# Side-chain changes in a minibinder against UPF0201 protein AUI97_03905

Our target was the archaeal UPF0201 protein AUI97_03905.

Target sequence: MSFLVHSETEVRPTEDPEKVKKAVTNILRGEVEVQRVDEWSGKVIIEGKNEPSLERFRMILQRDRIRAAARSVLRRSVEGNRIVFYLNKQAAYAGHISFSAPEGESPLGPIHVIVETEDPDRLIGWLAGQREERRGE

Starting minibinder: MSAEEKIVRLFGYFARKSDEARKAGASEEELRRLRRRVVRLYRELAREEGLTLAGIADMLQKRLDKMGGIPPERRRALALLIEDVRAAA

Computed backbone of the complex, before any changes:
């Protein structure tokens, strides 16, 4: 299955960049870059491809038994050939997945994830399972 | 970074952003919103490091007292931030 993962996460003036990087890499796999935005702030960027990039994400959904909830959020997050969602940074640092609003509920801001795929439904099914549809007999 | 370094770093961040906003013609309401955002960051830092906002305000006040040669407008902005941090305690 072919898809691209892009994620950006702000590093606030009060945060350690390495801790933010760990929060991101607890969930996503790929090429990681820590950028300085200005004297006080930074950004963690990760670029990943295909199943290896989301295997940790997928494993956590199953481990923590949140596949149905995640499936619902991910389906609502489809924008054409993109799935766009946000994760709580503190939960990610602890190795858990908690979906967040785009602005976040925390002043630290969210992990912003963009997945580019030609088949969002197939990808969501791989990540979080598929709900069985009942049609006739 | 240590807790003290984060506290001081955020103080410097506010000083710069407040100066930029004021020079760009920001209203008092806009400056107040900036202070509220920074107070929220101090609250999160306090929770993370096991500190109190009152303790952070005390550290910032001691630092401001040692700062010389800063423009009156910057000193006022920093003092207002400290007041807001302490009031949020």
């Amino acid at each position: 299955m072919s898809f691209l993962v892009h994620s950006e996460t702000e590093v606030r003036p009060t945060e350690d960049p390495e801790k933010v990087k760990k929060a991101v890499t607890n969930i996503l796999r790929g090429e990681v870059e820590v950028q300085r935005v200005d004297e006080w702030s930074g950004k963690v960027i990760i670029e990943g491809k295909n199943e290896p990039s989301l295997e940790r994400f997928r494993m956590i959904l199953q481990r923590d038994r949140i596949r149905a909830a995640a499936r619902s959020v991910l389906r609502r997050s489809v924008e054409g050939n993109r799935i766009v969602f946000y994760l709580n940074k503190q939960a990610a640092y602890a190795g858990h997945i908690s979906f967040s609003a785009p602005e976040g509920e925390s002043p630290l801001g969210p992990i912003h994830v963009i997945v580019e795929t030609e088949d969002p439904d197939r990808l969501i099914g791989w990540l979080a399972g598929q709900r069985e549809e009942r049609r006739g007999e | 970074m240590s807790a003290e370094e984060k506290i001081v770093r955020l103080f410097g961040y506010f000083a710069r952003k407040s100066d930029e906003a004021r020079k760009a013609g920001a209203s008092e309401e806009e400056l107040r919103r900036l202070r509220r955002r920074v107070v929220r960051l101090y609250r999160e830092l306090a929770r993370e490091e096991g500190l109190t906002l009152a303790g952070i305000a005390d550290m910032l006040q001691k630092r401001l007292d040692k700062m010389g040669g800063i423009p009156p407008e910057r000193r006022r902005a920093l003092a207002l931030l400290i007041e807001d941090v302490r009031a949020a305690a």

All the structures and outcomes here were predicted by computation, not measured.

## Trial 1: R40->F

With R40->F, predicted binding came out far weaker than for the starting design, our current lead. In the binder's second helix, R40 had rested against the target's loop residue P107. With phenylalanine there, the binder could no longer be placed reliably, so we had no new contacts to read. Perhaps a rigid ring could not bend out of the way as arginine could. The change was dropped.

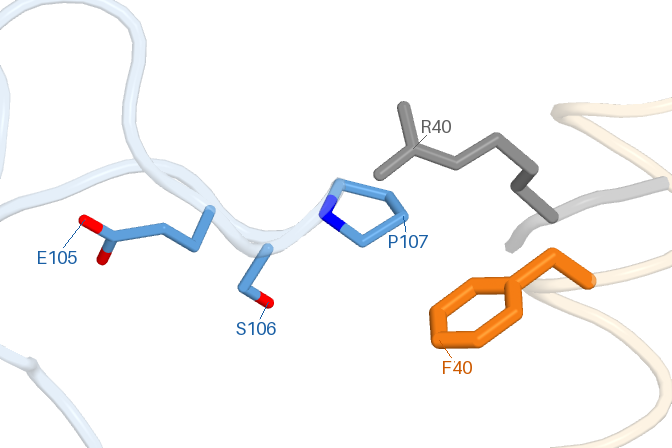
R40->F, with the old side chain in gray, the new one in orange, and target residues E105, S106 and P107 in blue. Here and below, any dashes link polar atoms that lie close in one sampled model; the text counts only contacts that most of the models share.

## Trial 2: R40->A

R40->A was predicted to be favorable for binding, and this variant became the current lead. Alanine kept the contact with the target's P107 using only a methyl group. Taken with the phenylalanine result, this suggested that a small side chain let helix 2 settle more comfortably against that loop.

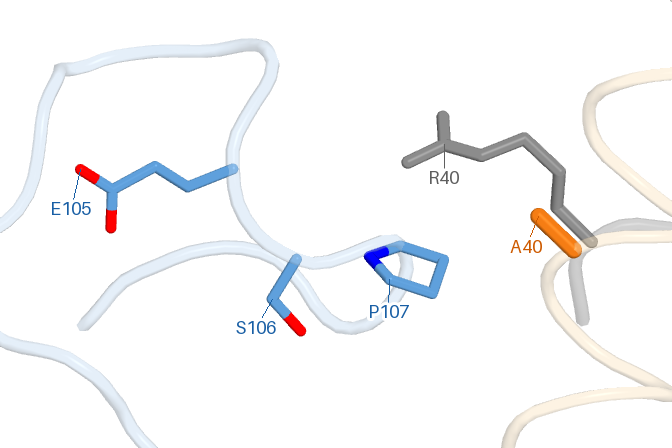
R40->A beside target residues E105, S106 and P107.

## Trial 3: K6->Y

The K6->Y variant led to a large loss in predicted affinity. In helix 1, the binder's K6 had lain against the target's T14, while the tyrosine variant gave no trustworthy arrangement of the complex. A slender, flexible, positive side chain may have suited this spot better than a bulky ring, though I could not separate shape from charge. K6 stayed.

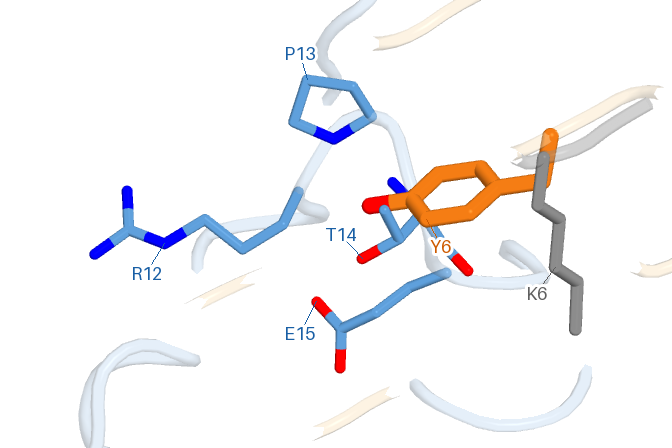
K6->Y, with the variant laid onto the earlier design's pose, near target residues R12, P13, T14 and E15.

## Trial 4: E48->Q

The predicted affinity of the E48->Q variant, set against the current lead, came out ahead. The binder's E48, in helix 2, had made no lasting contact with the target, and glutamine only grazed the target's L108. An amide keeps glutamate's reach without its charge, which plausibly made it a better neighbor for a hydrophobic leucine. Q48 was carried forward with A40.

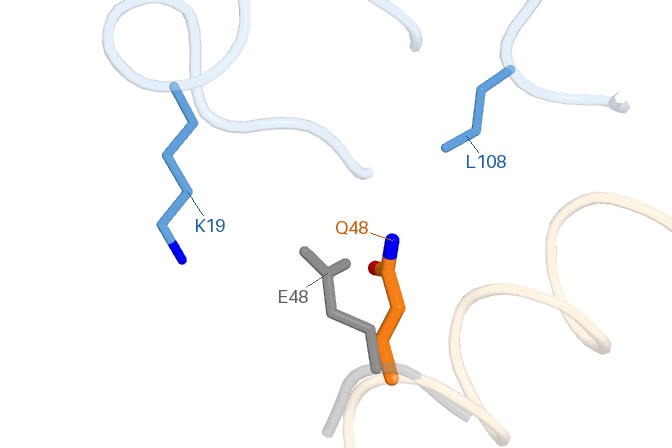
E48->Q with target residues K19 and L108.

## Trial 5: R16->H

R16->H was flagged as a predicted affinity gain over the current lead. At this helix 1 position, both arginine and histidine leaned on the target's W40, so the contacts alone did not explain the difference. My guess was that a compact ring met the tryptophan with less flexibility to give up. H16 joined the current lead.

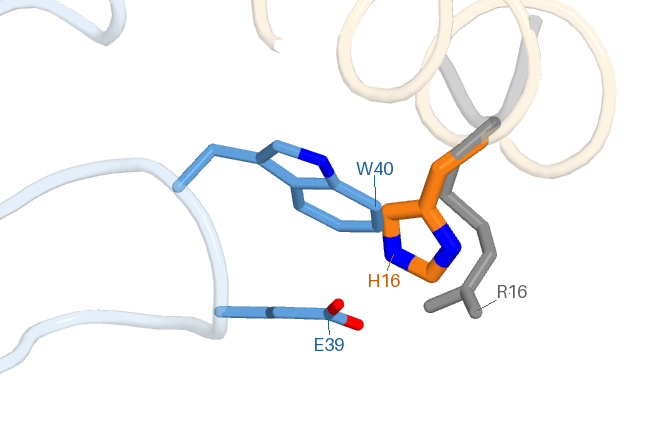
R16->H next to target residues E39 and W40.

## Trial 6: Q48->D

When we examined binding for Q48->D, the prediction was a loss relative to the current lead. The binder's Q48 had been brushing the target's Q90 and L108, whereas aspartate held no consistent contact. Elsewhere, the salt bridge from the binder's K17 to the target's D38 disappeared. Both acids tried at position 48 had now trailed glutamine, which suggested that negative charge was unwelcome here. Q48 remained.

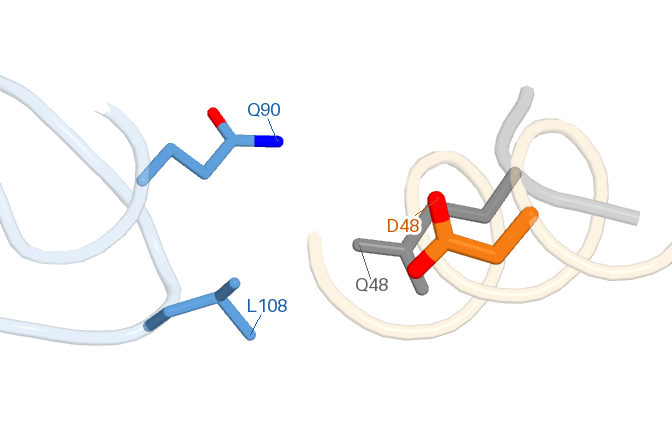
Q48->D with target residues Q90 and L108.

## Trial 7: L41->Y

With L41->Y, modelled binding came out much weaker than for the current lead. The binder's L41, in helix 2, had nestled against the target's R12 and P107. Tyrosine kept those contacts and even added a hydrogen bond to R12, so the contacts offered no clear reason for the drop. The larger ring may have been hard to accommodate between the target's loops. The change was not kept.

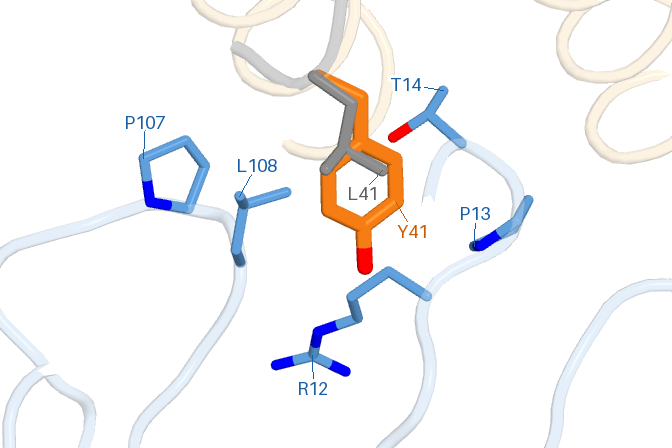
L41->Y among target residues R12, P13, T14, P107 and L108.

## Trial 8: E44->R

E44->R was computed to be strongly unfavorable for binding. From helix 2, the binder's E44 had hydrogen-bonded to the target's Q90 and lain alongside its L108. Arginine still met L108, but the hydrogen bond went, as did the packing of the binder's L41 against the target's R12. Replacing a negative hydrogen-bond acceptor with a longer, positive donor probably disturbed how this helix sat. The current lead kept E44.

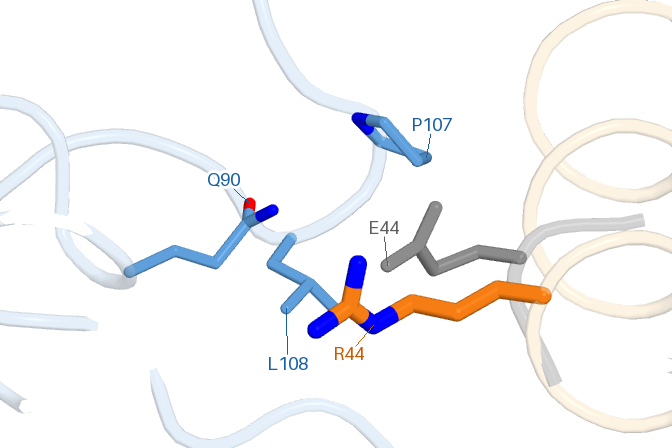
E44->R near target residues Q90, P107 and L108.

## Trial 9: G12->W

The G12->W variant brought a loss in predicted affinity. The binder's G12, in helix 1, had made only glancing contact with the target's W40, and tryptophan, for all its size, did no more. It seemed to add bulk without finding a surface to bury itself against, although the contacts did not reveal the actual cost. Glycine stayed.

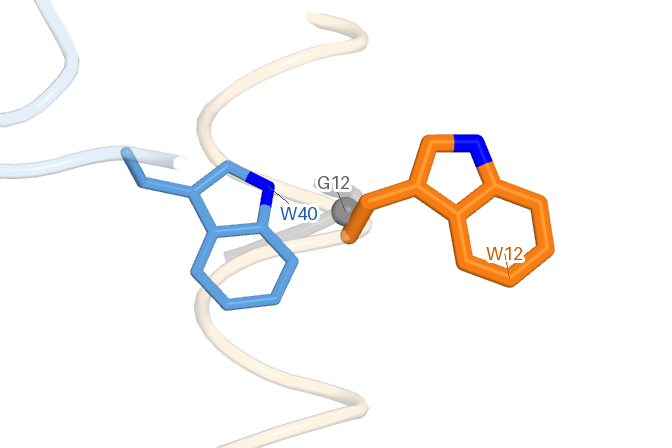
G12->W beside target residue W40.

## Trial 10: K17->R

The expected affinity of K17->R came out about even with the current lead. In helix 1, the binder's K17 had formed a salt bridge with the target's D38, a strand residue that arginine only skimmed. Either that bridge contributed little, or keeping a positive charge nearby was enough. The change was not carried forward.

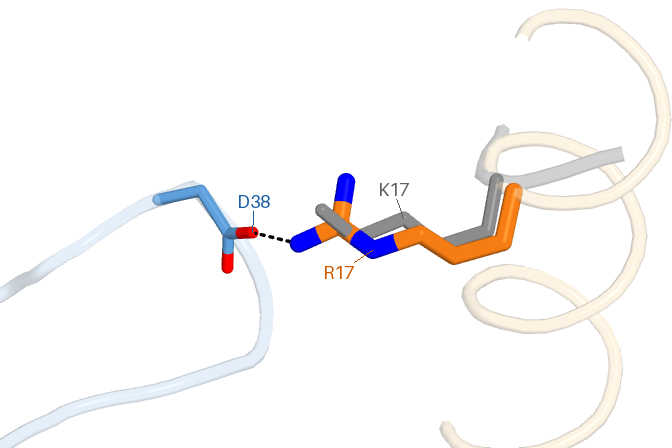
K17->R with target residue D38.

## Trial 11: M1->Y

M1->Y was flagged as making little difference to predicted affinity. In the loop at the binder's N terminus, M1 had lightly touched the target's P13, E15 and D16. Tyrosine made a backbone hydrogen bond to D16, while the binder's R9 lost its hydrogen bond to the backbone of the target's E39. These effects may have cancelled, or both may have been minor. The current lead kept M1.

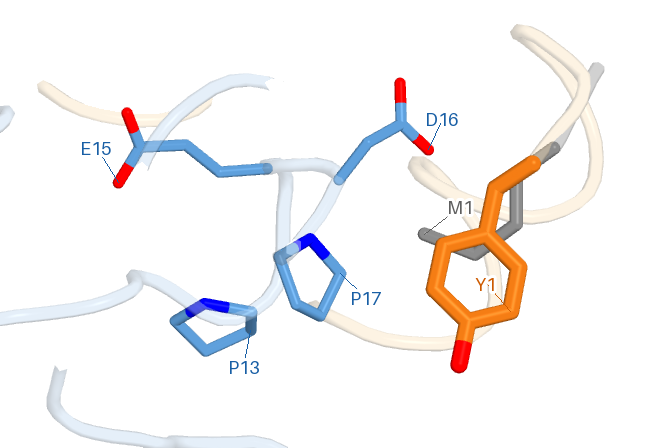
M1->Y near target residues P13, E15, D16 and P17.

## Trial 12: L10->V

For L10->V, the computed result for binding was a large loss relative to the current lead. The binder's L10, in helix 1, had sat snugly on the target's P13 and T14, and valine scarcely reached them. The hydrogen bond between the binder's E44 and the target's Q90 also vanished. Valine is shorter and less at home in a helix, so the likely lesson was that hydrophobic character could not stand in for leucine's reach and shape. L10 was retained.

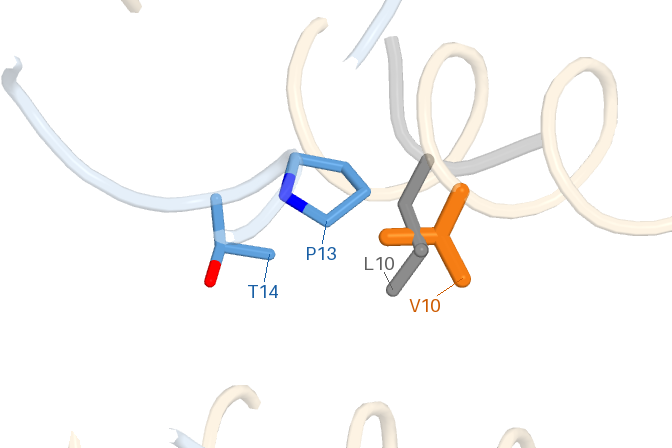
L10->V beside target residues P13 and T14.

## Trial 13: L41->E

With L41->E, predicted binding came out stronger than for the current lead. Leucine had simply pressed against the target's R12 and P107. Glutamate formed a salt bridge with R12, hydrogen-bonded to the side chain and backbone of the target's T14, and packed against R12, T14 and L108. Over in helix 1, the binder's Y13 gained packing and a hydrogen bond with the target's R12, and the binder's R9 settled against the target's P13.

Why might an acid do better than leucine where tyrosine had not? The target offered a positive charge and hydrogen-bond donors close together, and a carboxylate could apparently satisfy them at once. E41 entered the current lead, alongside H16, A40 and Q48.

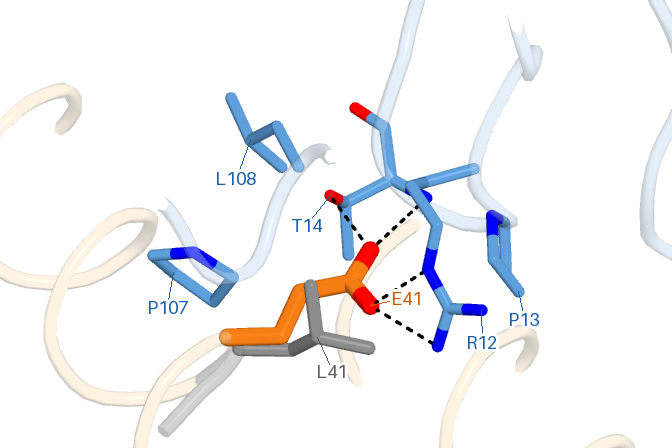
L41->E among target residues R12, P13, T14, P107 and L108.

## Trial 14: R9->E

R9->E was predicted to be highly unfavorable for binding. From helix 1, the binder's R9 had hydrogen-bonded to the target's backbone at P13, E39 and W40. Glutamate preserved the packing against P13 and W40, but its hydrogen bonding was reduced to a backbone bond with W40. That made chemical sense, since arginine can donate to backbone carbonyls and a carboxylate cannot.

The disturbance reached helix 2 as well. The binder's A40 came away from the target's P107, and the target's T14 lost both its backbone bond to the binder's E41 and its contact with the binder's L45. R9 stayed.

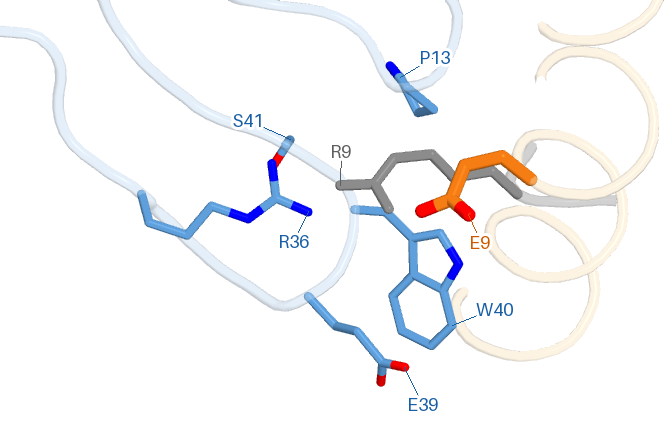
R9->E with target residues P13, R36, E39, W40 and S41.

## Trial 15: R37->Y

The R37->Y variant gave a predicted affinity loss. In helix 2, the binder's R37 had formed a salt bridge with the target's E10, hydrogen-bonded to the backbone of its P107, and lain against its R12 despite their like charges. Tyrosine kept the bond to P107 and packed there, but gave up E10 and R12. The binder's E41 also lost its packing with R12 and its hydrogen bonds to the target's T14. Any relief from charge repulsion was apparently outweighed, and R37 remained.

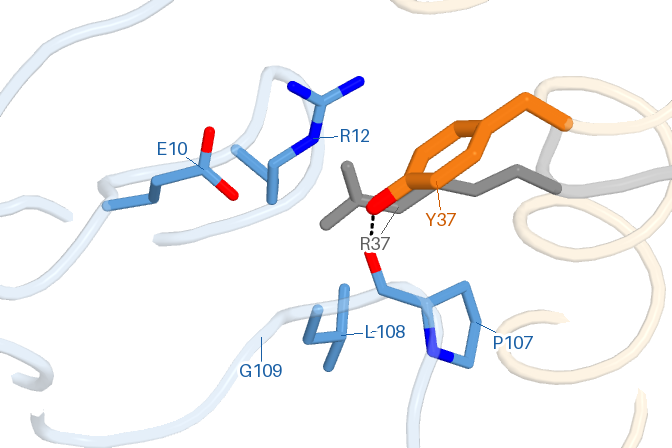
R37->Y near target residues E10, R12, P107, L108 and G109.

## Trial 16: E41->N

The modelled affinity of E41->N, set against the current lead, came out far behind. Asparagine retained a hydrogen bond to the target's T14 and contact with its L108, but lost the salt bridge to R12 and the bond to the T14 backbone. The binder's Y13 let go of the target's R12, and the binder's R37 lost its bond to the target's P107. New packing between the binder's E44 and P107 did not compensate. Polarity alone seemed insufficient without glutamate's charge and length, so E41 was kept.

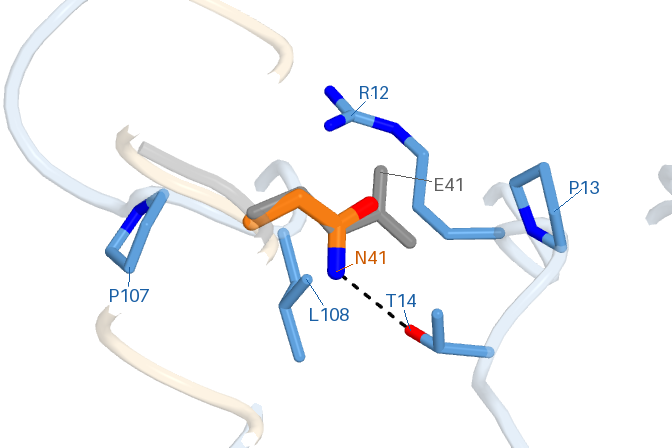
E41->N among target residues R12, P13, T14, P107 and L108.

## R16->H + R40->A + L41->E + E48->Q

The best design overall carried R16->H + R40->A + L41->E + E48->Q. It was predicted to bind far better than the starting design, and its interface was modelled with confidence.

Final sequence: MSAEEKIVRLFGYFAHKSDEARKAGASEEELRRLRRRVVAEYRELARQEGLTLAGIADMLQKRLDKMGGIPPERRRALALLIEDVRAAA

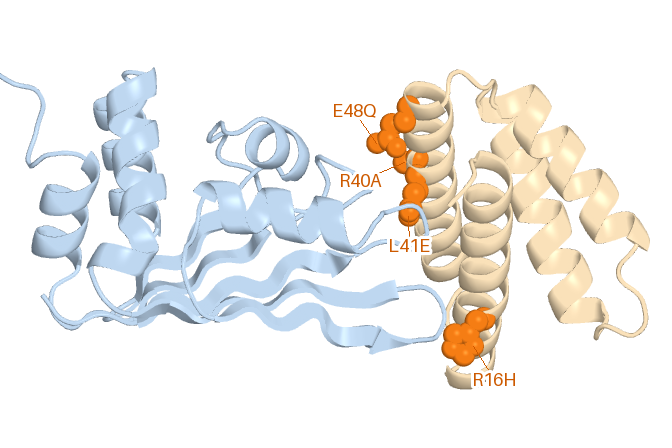
The whole final complex, with the target in pale blue, the binder in pale orange, and the side chains that differ from the start as orange spheres.

So what did this target want from a binder? On helix 1, facing the target's P13, T14 and W40, the predictions favored arginine at position 9 to donate hydrogen bonds to the backbone, leucine at 10 for close packing, lysine over tyrosine at 6, and histidine over arginine at 16. The binder's Y13 also spanned the target's R12, P13 and W40, though it was never varied.

On helix 2, they favored glutamate at 41 to engage the target's R12 and T14, and arginine at 37 to reach its E10. Along the target's P107 and L108, they preferred a small alanine at 40, glutamate over arginine at 44, and neutral glutamine at 48.

The changes tried at binder positions 1 and 17 mattered little. What the predictions argued against was large aromatic rings at 6, 12, 37, 40 and 41, reversed charges at 9 and 44, an acid at 48, and shortened side chains at 10 and 41.